# Fitting a nanobody to flavin reductase

A tryptophan, set in a loop just after a glycine, distinguishes this site on flavin reductase from the many lysines and arginines around it. The binder is a nanobody whose loops, CDR1, CDR2 and CDR3, face this surface. All structures and binding effects described here are computed predictions, and none is a laboratory measurement.

Target sequence: MDLKRLGQISDSFNLQMPKGVFLSARDEDKDNVMTIGWGSIGVMWGKPVLTVVVRYSRYTAELLKNSDVFTVSVPKAGDMKEELRICGKVSGRDMDKFEKAGLTKAQGRTVNAPVILGCETQFECKILYRQSMEPNLLDGEIDKRHYTDHDYHVFYIGEIVDCY

Starting nanobody: QVQLVETGGGLVQPGGSLKLSCAASGSTISSFSLGWYRQAPGKQRELVATMQESGFADSEDSVKGRFTISRDNAKNTVYLQMNSLKPEDTAVYYCNAEREERDGLDYWGQGTQVTVSS

Co-folded model of the target and the binder:
């Protein structure tokens, strides 16, 4: 993916991310989707990258221990609100979240993870780096506001290997 | 175990305002998806407003522009600011919290009555 294309698609990512996008992952025959509202898109190591964060306690974090890919599916603005709500509330450990939310998944065309059909933009990513948050390095107000239960996030920095 | 307790309900005149509070104990709300629901007599419980774990908040069309969900993580409390109240807003209001992908359980408060009448 070239950097000119990255600049052209960053608007839809940045406008929708605070309202929710879908993060999907797969470990062998298990897959899951969750709603995320935090992340970034940019350049690291001379590559187009997408950074997502997942709390330690989440099922998706377990899947990502054994996988080196993920996808991010970006809904069209104002679309899929109920699907985003469901995927942000229910656990994928005990149910098929794709079925529960009425989502149509497809196999990623480049990485071995699902994508959500009907979304405006698909990002298929290969993880280049992952890092559990170090609480001692965190801004004190952010720690106090978001991590009083010590359920910190893991950062996943993925190269965007396909975007459509 | 998470416990949720709603307060702030009461009788209010049409056009008035009310602020509901939902105090949580047993865990912090910072990692929860939050919601306010309401149930009028003889009707099904309906969603009123949501806040994703990320902090993104939205209100349902019937109350959009009039009701706002918010939270104060330091006080472990979620709020519903209700403005321009109408008789059709009369209902028991419930606070809801769920931690995505860990417990699979919804936590609900006992509800607080809101009555809009002249």
């Amino acid at each position: 993916m070239d950097l000119k294309r990255l600049g052209q698609i960053s608007d839809s990512f940045n406008l929708q991310m605070p309202k929710g996008v879908f993060l999907s992952a797969r470990d062998e025959d298990k897959d899951n989707v969750m709603t995320i509202g935090w992340g970034s898109i940019g350049v690291m190591w001379g590559k187009p990258v997408l950074t997502v964060v997942v709390r330690y306690s989440r099922y998706t974090a377990e899947l990502l221990k054994n996988s080196d890919v993920f996808t991010v599916s970006v809904p069209k603005a104002g679309d899929m609100k109920e699907e985003l709500r469901i995927c942000g509330k229910v656990s994928g450990r005990d149910m098929d979240k794709f079925e529960k939310a009425g989502l149509t998944k497809a196999q990623g065309r480049t990485v071995n993870a699902p994508v959500i059909l009907g979304c405006e933009t698909q990002f298929e990513c290969k993880i280049l780096y992952r890092q559990s948050m170090e609480p001692n390095l965190l801004d004190g107000e952010i720690d106090k506001r978001h991590y009083t239960d010590h359920d910190y996030h893991v950062f996943y920095i993925g190269e965007i290997v396909d975007c459509y | 175990q998470v416990q949720l307790v709603e307060t702030g309900g009461g009788l209010v005149q049409p056009g008035g305002s009310l602020k509901l509070s939902c105090a949580a104990s047993g865990s912090t709300i910072s990692s929860f998806s939050l919601g306010w629901y309401r149930q009028a007599p003889g009707k099904q419980r309906e969603l009123v407003a949501t806040m994703q774990e990320s902090g993104f908040a939205d209100s349902e069309d019937s109350v959009k522009g009039r009701f706002t969900i918010s939270r104060d993580n330091a006080k472990n409390t979620v709020y519903l600011q209700m403005n321009s109240l109408k008789p059709e807003d009369t209902a028991v209001y419930y606070c809801n919290a769920e931690r995505e992908e860990r417990d699979g359980l919804d936590y609900w408060g006992q509800g607080t009555q809101v009555t809009v009448s002249s």

Numbering runs sequentially along each chain, without an antibody scheme. Each candidate makes substitutions in the baseline, the best nanobody so far.

## CDR2 and the tryptophan loop

The first candidate is Ser54Asp + Glu98Tyr. Ser54 rests on target Gly37 and hydrogen-bonds through its backbone to Trp38, while Glu98, in CDR3, lies against target Lys89. Predicted affinity falls sharply, and the starting design stays. No reliable pose emerges, so either a poorly accommodated charge or the added ring could be responsible.

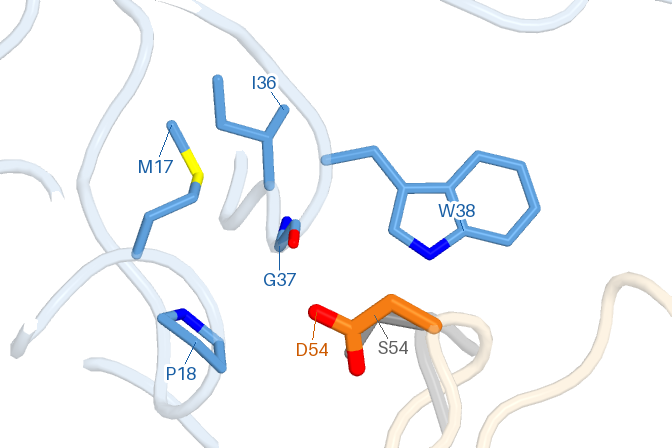
Ser54Asp laid onto the earlier pose near target Gly37 and Trp38, with the old side chain gray, the new one orange and target residues blue. In every panel, a dashed line is a polar contact in that particular model; a bond that most other predictions lack is treated as absent in the text.

Ser54Tyr + Phe56Tyr changes the same serine and the ring lying on target Pro18 and Lys19. In predicted binding it outperforms the baseline, which it replaces. Tyr54 spreads across target Lys19, Gly20 and Thr35 through Trp38, adding a hydrogen bond to the Lys19 backbone. Tyr56 touches only Lys19, so position 54 is the likelier contributor, although neither is tested alone.

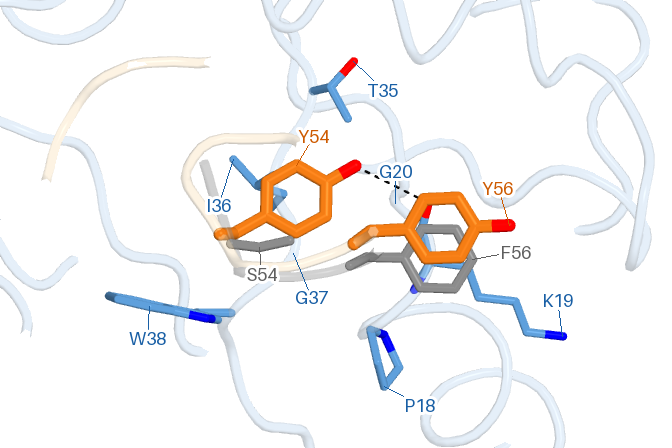
Ser54Tyr + Phe56Tyr beside target Lys19, Gly20 and Trp38.

Thr28Ile + Tyr54Asn alters that tyrosine and a CDR1 threonine that hydrogen-bonds to target Thr148 and the Asp149 backbone. Modelled binding is greatly diminished, and the baseline stands. The pose is uncertain, but asparagine probably cannot cover the ring's surface, and isoleucine has no hydroxyl to offer.

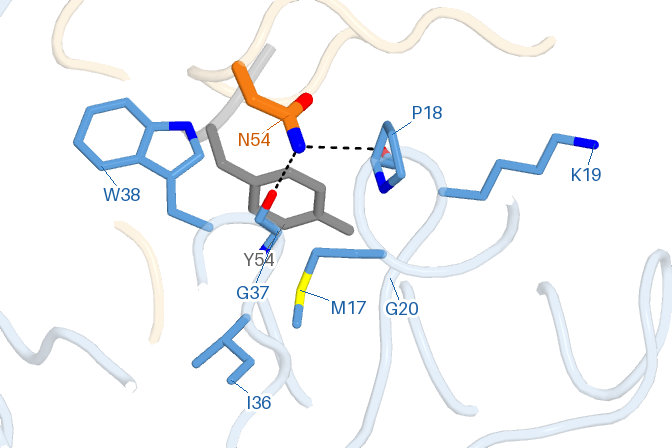
Tyr54Asn near target Lys19, Gly37 and Trp38.

## The Arg85–Lys89 helix and nearby loops

In Ser33Thr + Glu100Asp, the original CDR1 serine touches target Lys89 and bonds to the Gly88 backbone, while the CDR3 glutamate forms a salt bridge with target Lys97. The predicted grip neither tightens nor loosens, and neither substitution is kept. These contacts survive, as suits such conservative changes, and Asp100 adds a hydrogen bond to target Ser91 without evident benefit.

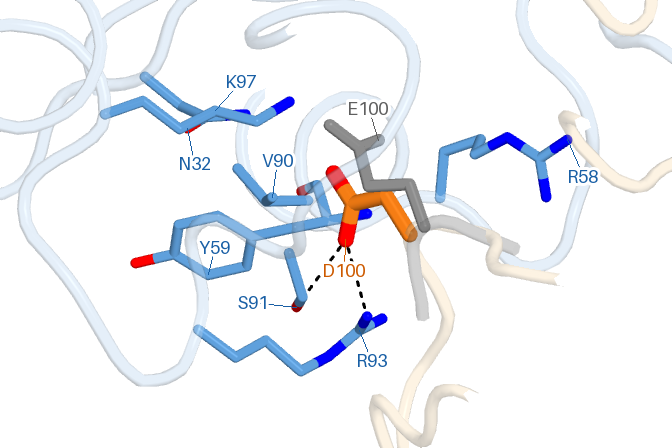
Glu100Asp among target Arg58, Ser91 and Lys97.

Thr50Asp + Gln52Met replaces CDR2 residues that only graze the target helix around Arg85. By the model's reckoning this is a stronger binder, and it becomes the baseline. Asp50 forms salt bridges with target Arg85 and Lys89, while Met52 lies along both and against Gly88. The pair plausibly complements both parts of these basic side chains, the charged tips and the hydrocarbon stems.

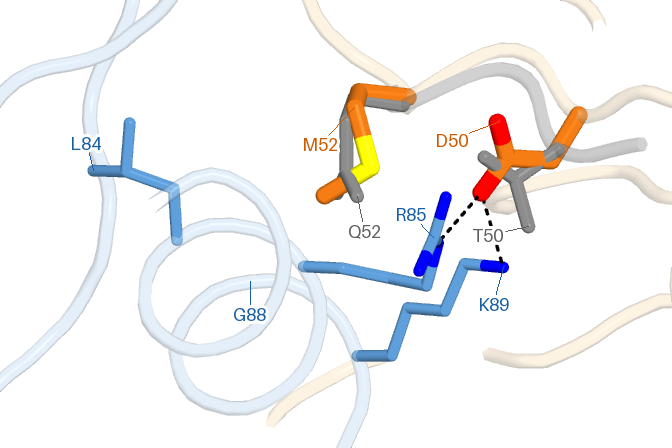
Thr50Asp + Gln52Met beside target Arg85, Gly88 and Lys89.

Glu101Leu + Arg102Tyr alters CDR3, where Glu101 pairs with target Lys97 and hydrogen-bonds to Asn32 and Tyr59, and the Arg102 backbone bonds to target Arg93. Predicted affinity goes down, and the pair is dropped. Leu101 hardly reaches the target, Tyr102 leans on Arg93, and binder Glu100 loses its backbone bond to target Arg58. The new packing seems a poor exchange for those polar contacts.

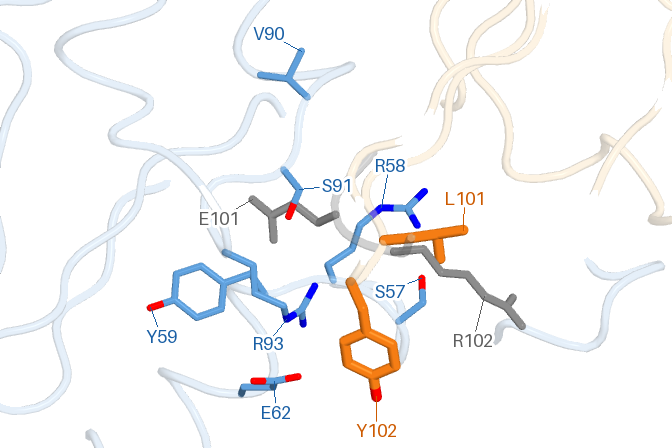
Glu101Leu + Arg102Tyr near target Arg58, Tyr59 and Arg93.

## Across the three binding loops

Tyr54Leu + Tyr56Phe + Arg102Tyr changes both CDR2 rings on target Lys19, along with the arginine beside target Arg93. In predicted binding it underperforms the baseline by a wide margin and is discarded. With no trustworthy pose, contacts cannot explain the result, though losing the broad Tyr54 footprint is a reasonable suspect.

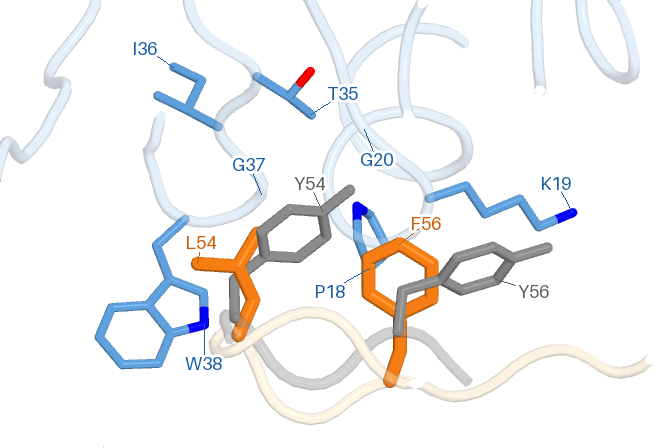
Tyr54Leu + Tyr56Phe beside target Pro18, Lys19 and Trp38.

Thr28Ser + Ser30Thr + Glu98Val exchanges CDR1 residues that hydrogen-bond to target Thr148 and Asp149, and replaces the glutamate against target Lys89. Computed binding is enhanced, and all three carry forward. Ser28 and Thr30 still bond to Thr148, and Val98 still meets Lys89. Valine may suit the lysine's stem, but such similar contacts leave the gain largely unexplained.

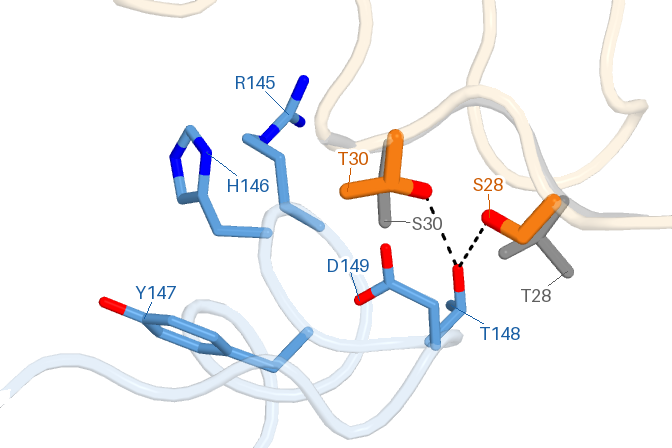
Thr28Ser + Ser30Thr near target His146, Thr148 and Asp149.

Thr30Ser + Tyr54Ser + Arg102Glu changes the threonine on target His146 and Thr148, the ring beside Trp38, and an arginine now only skimming the target. The modelled grip loosens, so the baseline holds. Ser54 keeps just the Gly37 and Trp38 contacts, Ser30 bonds to Thr148 and Asp149, and Glu102 stays peripheral. Binder Met52 also loses its helix contacts, suggesting that reduced CDR2 packing is the cost.

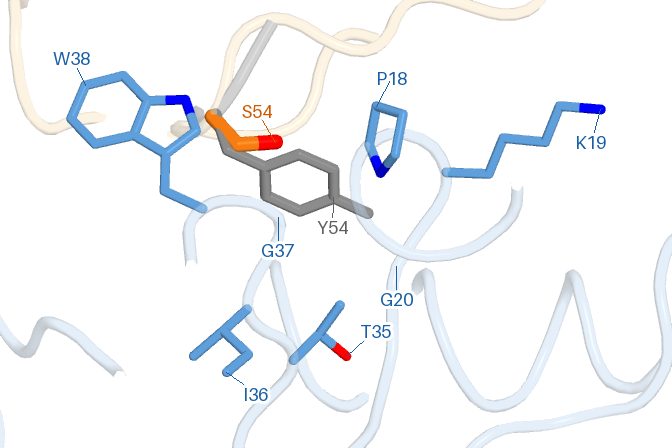
Tyr54Ser beside target Lys19, Gly37 and Trp38.

Met52Gln + Tyr56Glu + Glu100Tyr replaces the methionine on the target helix, the ring on target Lys19, and an acid now bridging target Arg58 and Lys97. The model reckons this a far weaker binder, and it is set aside. Gln52 merely brushes the helix, and Tyr100 packs without salt bridges. Glu56 still touches Lys19, but binder Tyr54 no longer packs there. Several losses may be adding up.

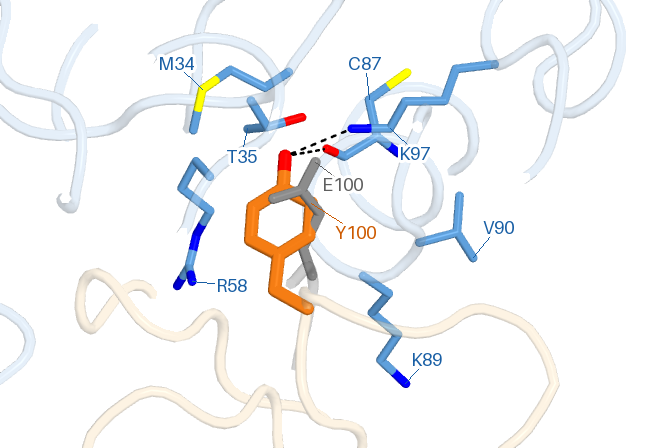
Glu100Tyr among target Arg58, Lys89 and Lys97.

Ser28Tyr + Tyr56Phe enlarges the serine bonded to target Thr148 and removes the hydroxyl from the ring on target Lys19. Predicted affinity is essentially flat, leaving the baseline unchanged. Tyr28 rests on Thr148 and Asp149 without the hydrogen bond, and Phe56 stays on Lys19. Both that bond and the Tyr56 hydroxyl appear dispensable.

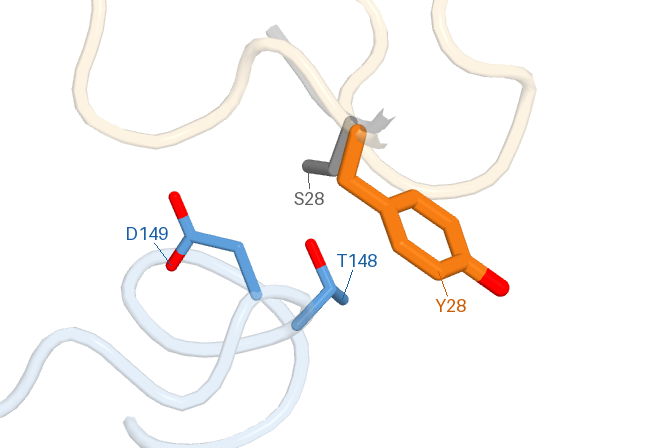
Ser28Tyr beside target Thr148 and Asp149.

Tyr54Glu + Gly104Val changes the ring beside target Trp38 and a CDR3 glycine just within reach of target Ser91. Its computed binding falls far short of the baseline's, and it is rejected. Glu54 hydrogen-bonds to target Gly37, Trp38 and His153 but abandons Lys19 and Gly20, while Val104 makes little contact. New hydrogen bonds apparently cannot make up for the ring's coverage.

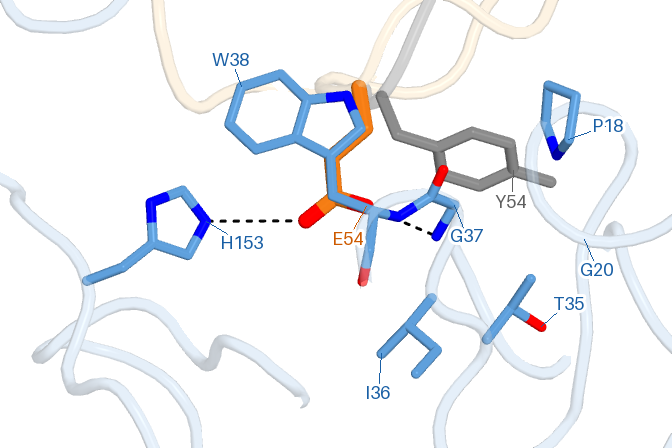
Tyr54Glu near target Gly37, Trp38 and His153.

## CDR3 and the loops around Arg58 and Arg93

Val98Ile + Glu100Asp enlarges the residue on target Lys89 and shortens the acid between target Arg58 and Lys97. Predicted binding is preserved, and the baseline remains. Ile98 keeps its packing, whereas Asp100 loses the salt bridges but retains its backbone bond to Arg58. New contacts from binder Glu101 may compensate, or the bridges may matter little.

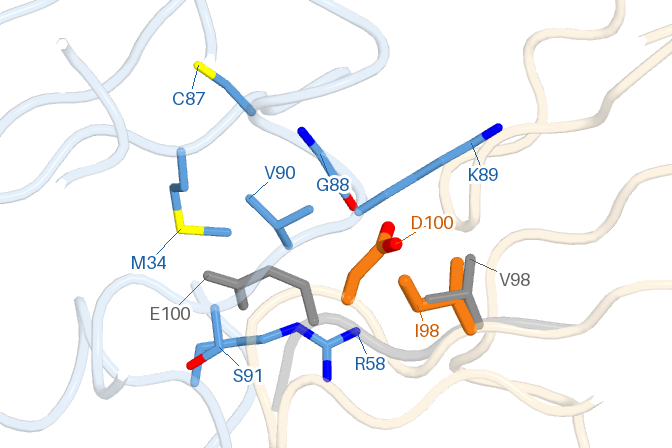
Val98Ile + Glu100Asp near target Arg58, Gly88 and Lys89.

In Glu101Phe + Asp103Arg, the outgoing glutamate touches target Ser57 and bonds through its backbone to Ser91 and Arg93, while the aspartate grazes target Asp94. The expected grip is about the same, and the pair is not adopted. Phe101 keeps the Ser57 and Arg93 contacts, and Arg103 remains marginal. Glu101 has no salt bridge in this baseline, which may explain why it is now replaceable.

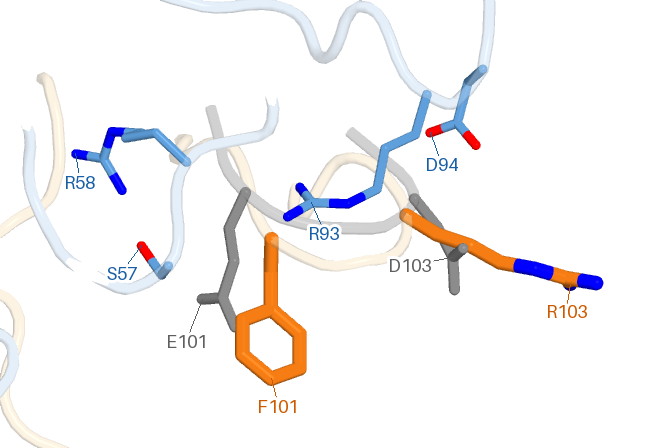
Glu101Phe + Asp103Arg near target Ser57, Arg93 and Asp94.

## The rim and the CDR2 contact patch

Tyr56Val + Arg99Thr shrinks residues lying on target Lys19 and Arg58, respectively. By the model's estimate this is a weaker binder, and the baseline stays. Val56 shifts to target Pro18 and Thr99 hydrogen-bonds to Arg58, while binder Tyr54 loses packing against Lys19 and Gly20. A ring at 56 may help seat its neighbor, though position 99 could also contribute.

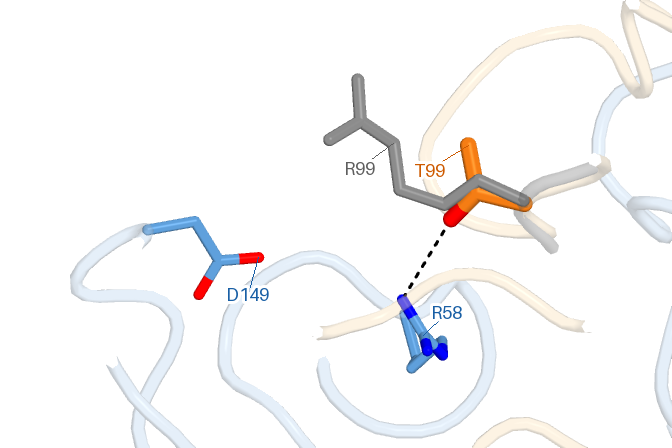
Arg99Thr beside target Arg58 and Asp149.

Ser31Ile + Asp103Gly replaces a CDR1 serine that touches target Arg55 and hydrogen-bonds to Arg58 and Asp149, plus the acid near target Asp94. Predicted affinity goes up, making this the baseline. Ile31 rests against Asp149 and the Gly103 backbone bonds to Asp94, although binder Ser28 loses its bond to target Thr148. Added packing, a more flexible loop or relief of repulsion between acids could each help.

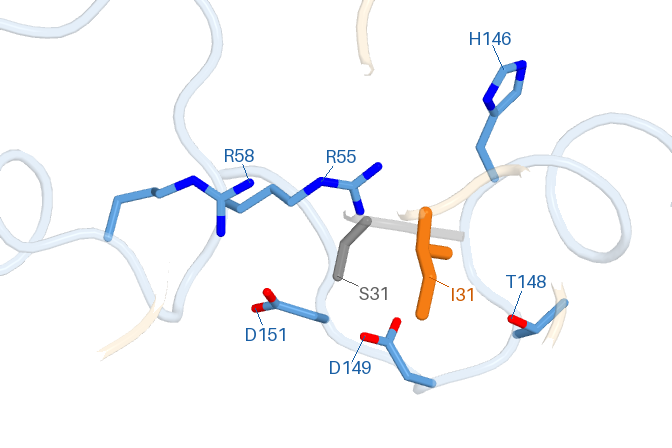
Ser31Ile among target Arg55, Arg58 and Asp149.

Tyr54Trp + Gly104Ala enlarges the ring spanning target Lys19 and Trp38, and the glycine skimming target Asp94. In modelled binding it underperforms the baseline and is not kept. Trp54 covers Thr35 through Trp38 and bonds to the target's Pro18 backbone, but leaves Lys19 and Gly20. Ala104 gains a backbone bond to Asp94, while binder Asp50 and Met52 lose helix packing. The larger ring may unseat CDR2.

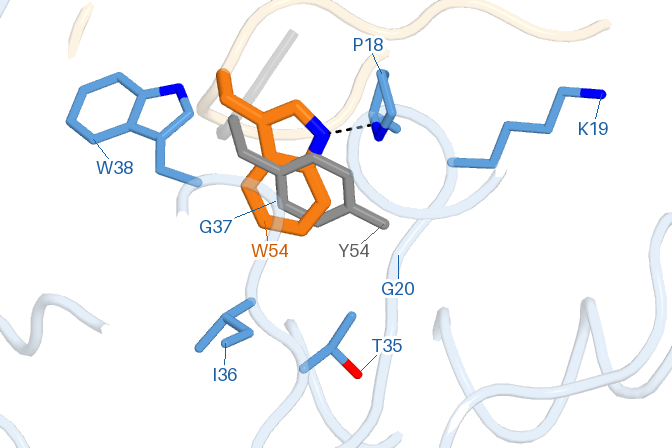
Tyr54Trp beside target Pro18, Lys19 and Trp38.

## The whole interface

The best design carries Thr28Ser + Ser30Thr + Ser31Ile + Thr50Asp + Gln52Met + Ser54Tyr + Phe56Tyr + Glu98Val + Asp103Gly. It is predicted to bind far better than the starting nanobody, with a confidently modelled interface.

Final nanobody: QVQLVETGGGLVQPGGSLKLSCAASGSSITIFSLGWYRQAPGKQRELVADMMEYGYADSEDSVKGRFTISRDNAKNTVYLQMNSLKPEDTAVYYCNAVREERGGLDYWGQGTQVTVSS

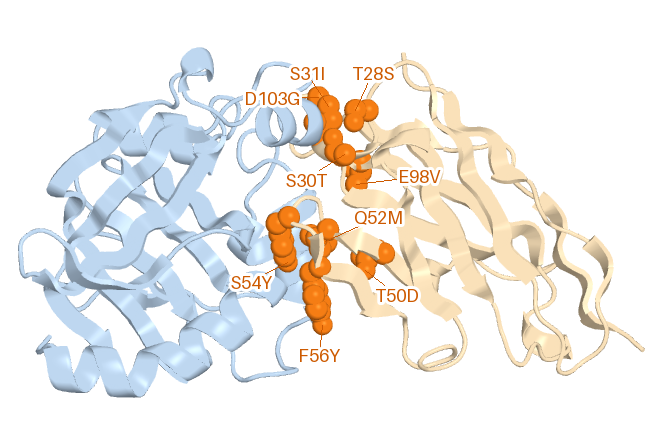
The final complex, with the target pale blue, the binder pale orange and side chains that differ from the start as orange spheres.

The predictions favor tyrosine at binder position 54, reaching from the target's Lys19 backbone to Trp38, with tyrosine or phenylalanine beside it at 56. They favor an acid at 50 together with methionine at 52 against target Arg85 and Lys89. In CDR3, valine or isoleucine suits 98 and either acid suits 100. Isoleucine at 31 and glycine at 103 are supported only as a pair.

The main thing to avoid is replacing Tyr54. Every candidate that does so, whether with a smaller, acidic, aliphatic or larger residue, has weaker predicted binding, although each carries other substitutions too. Losing the ring at 56 or the helix packing at 52 also accompanies poorer predictions.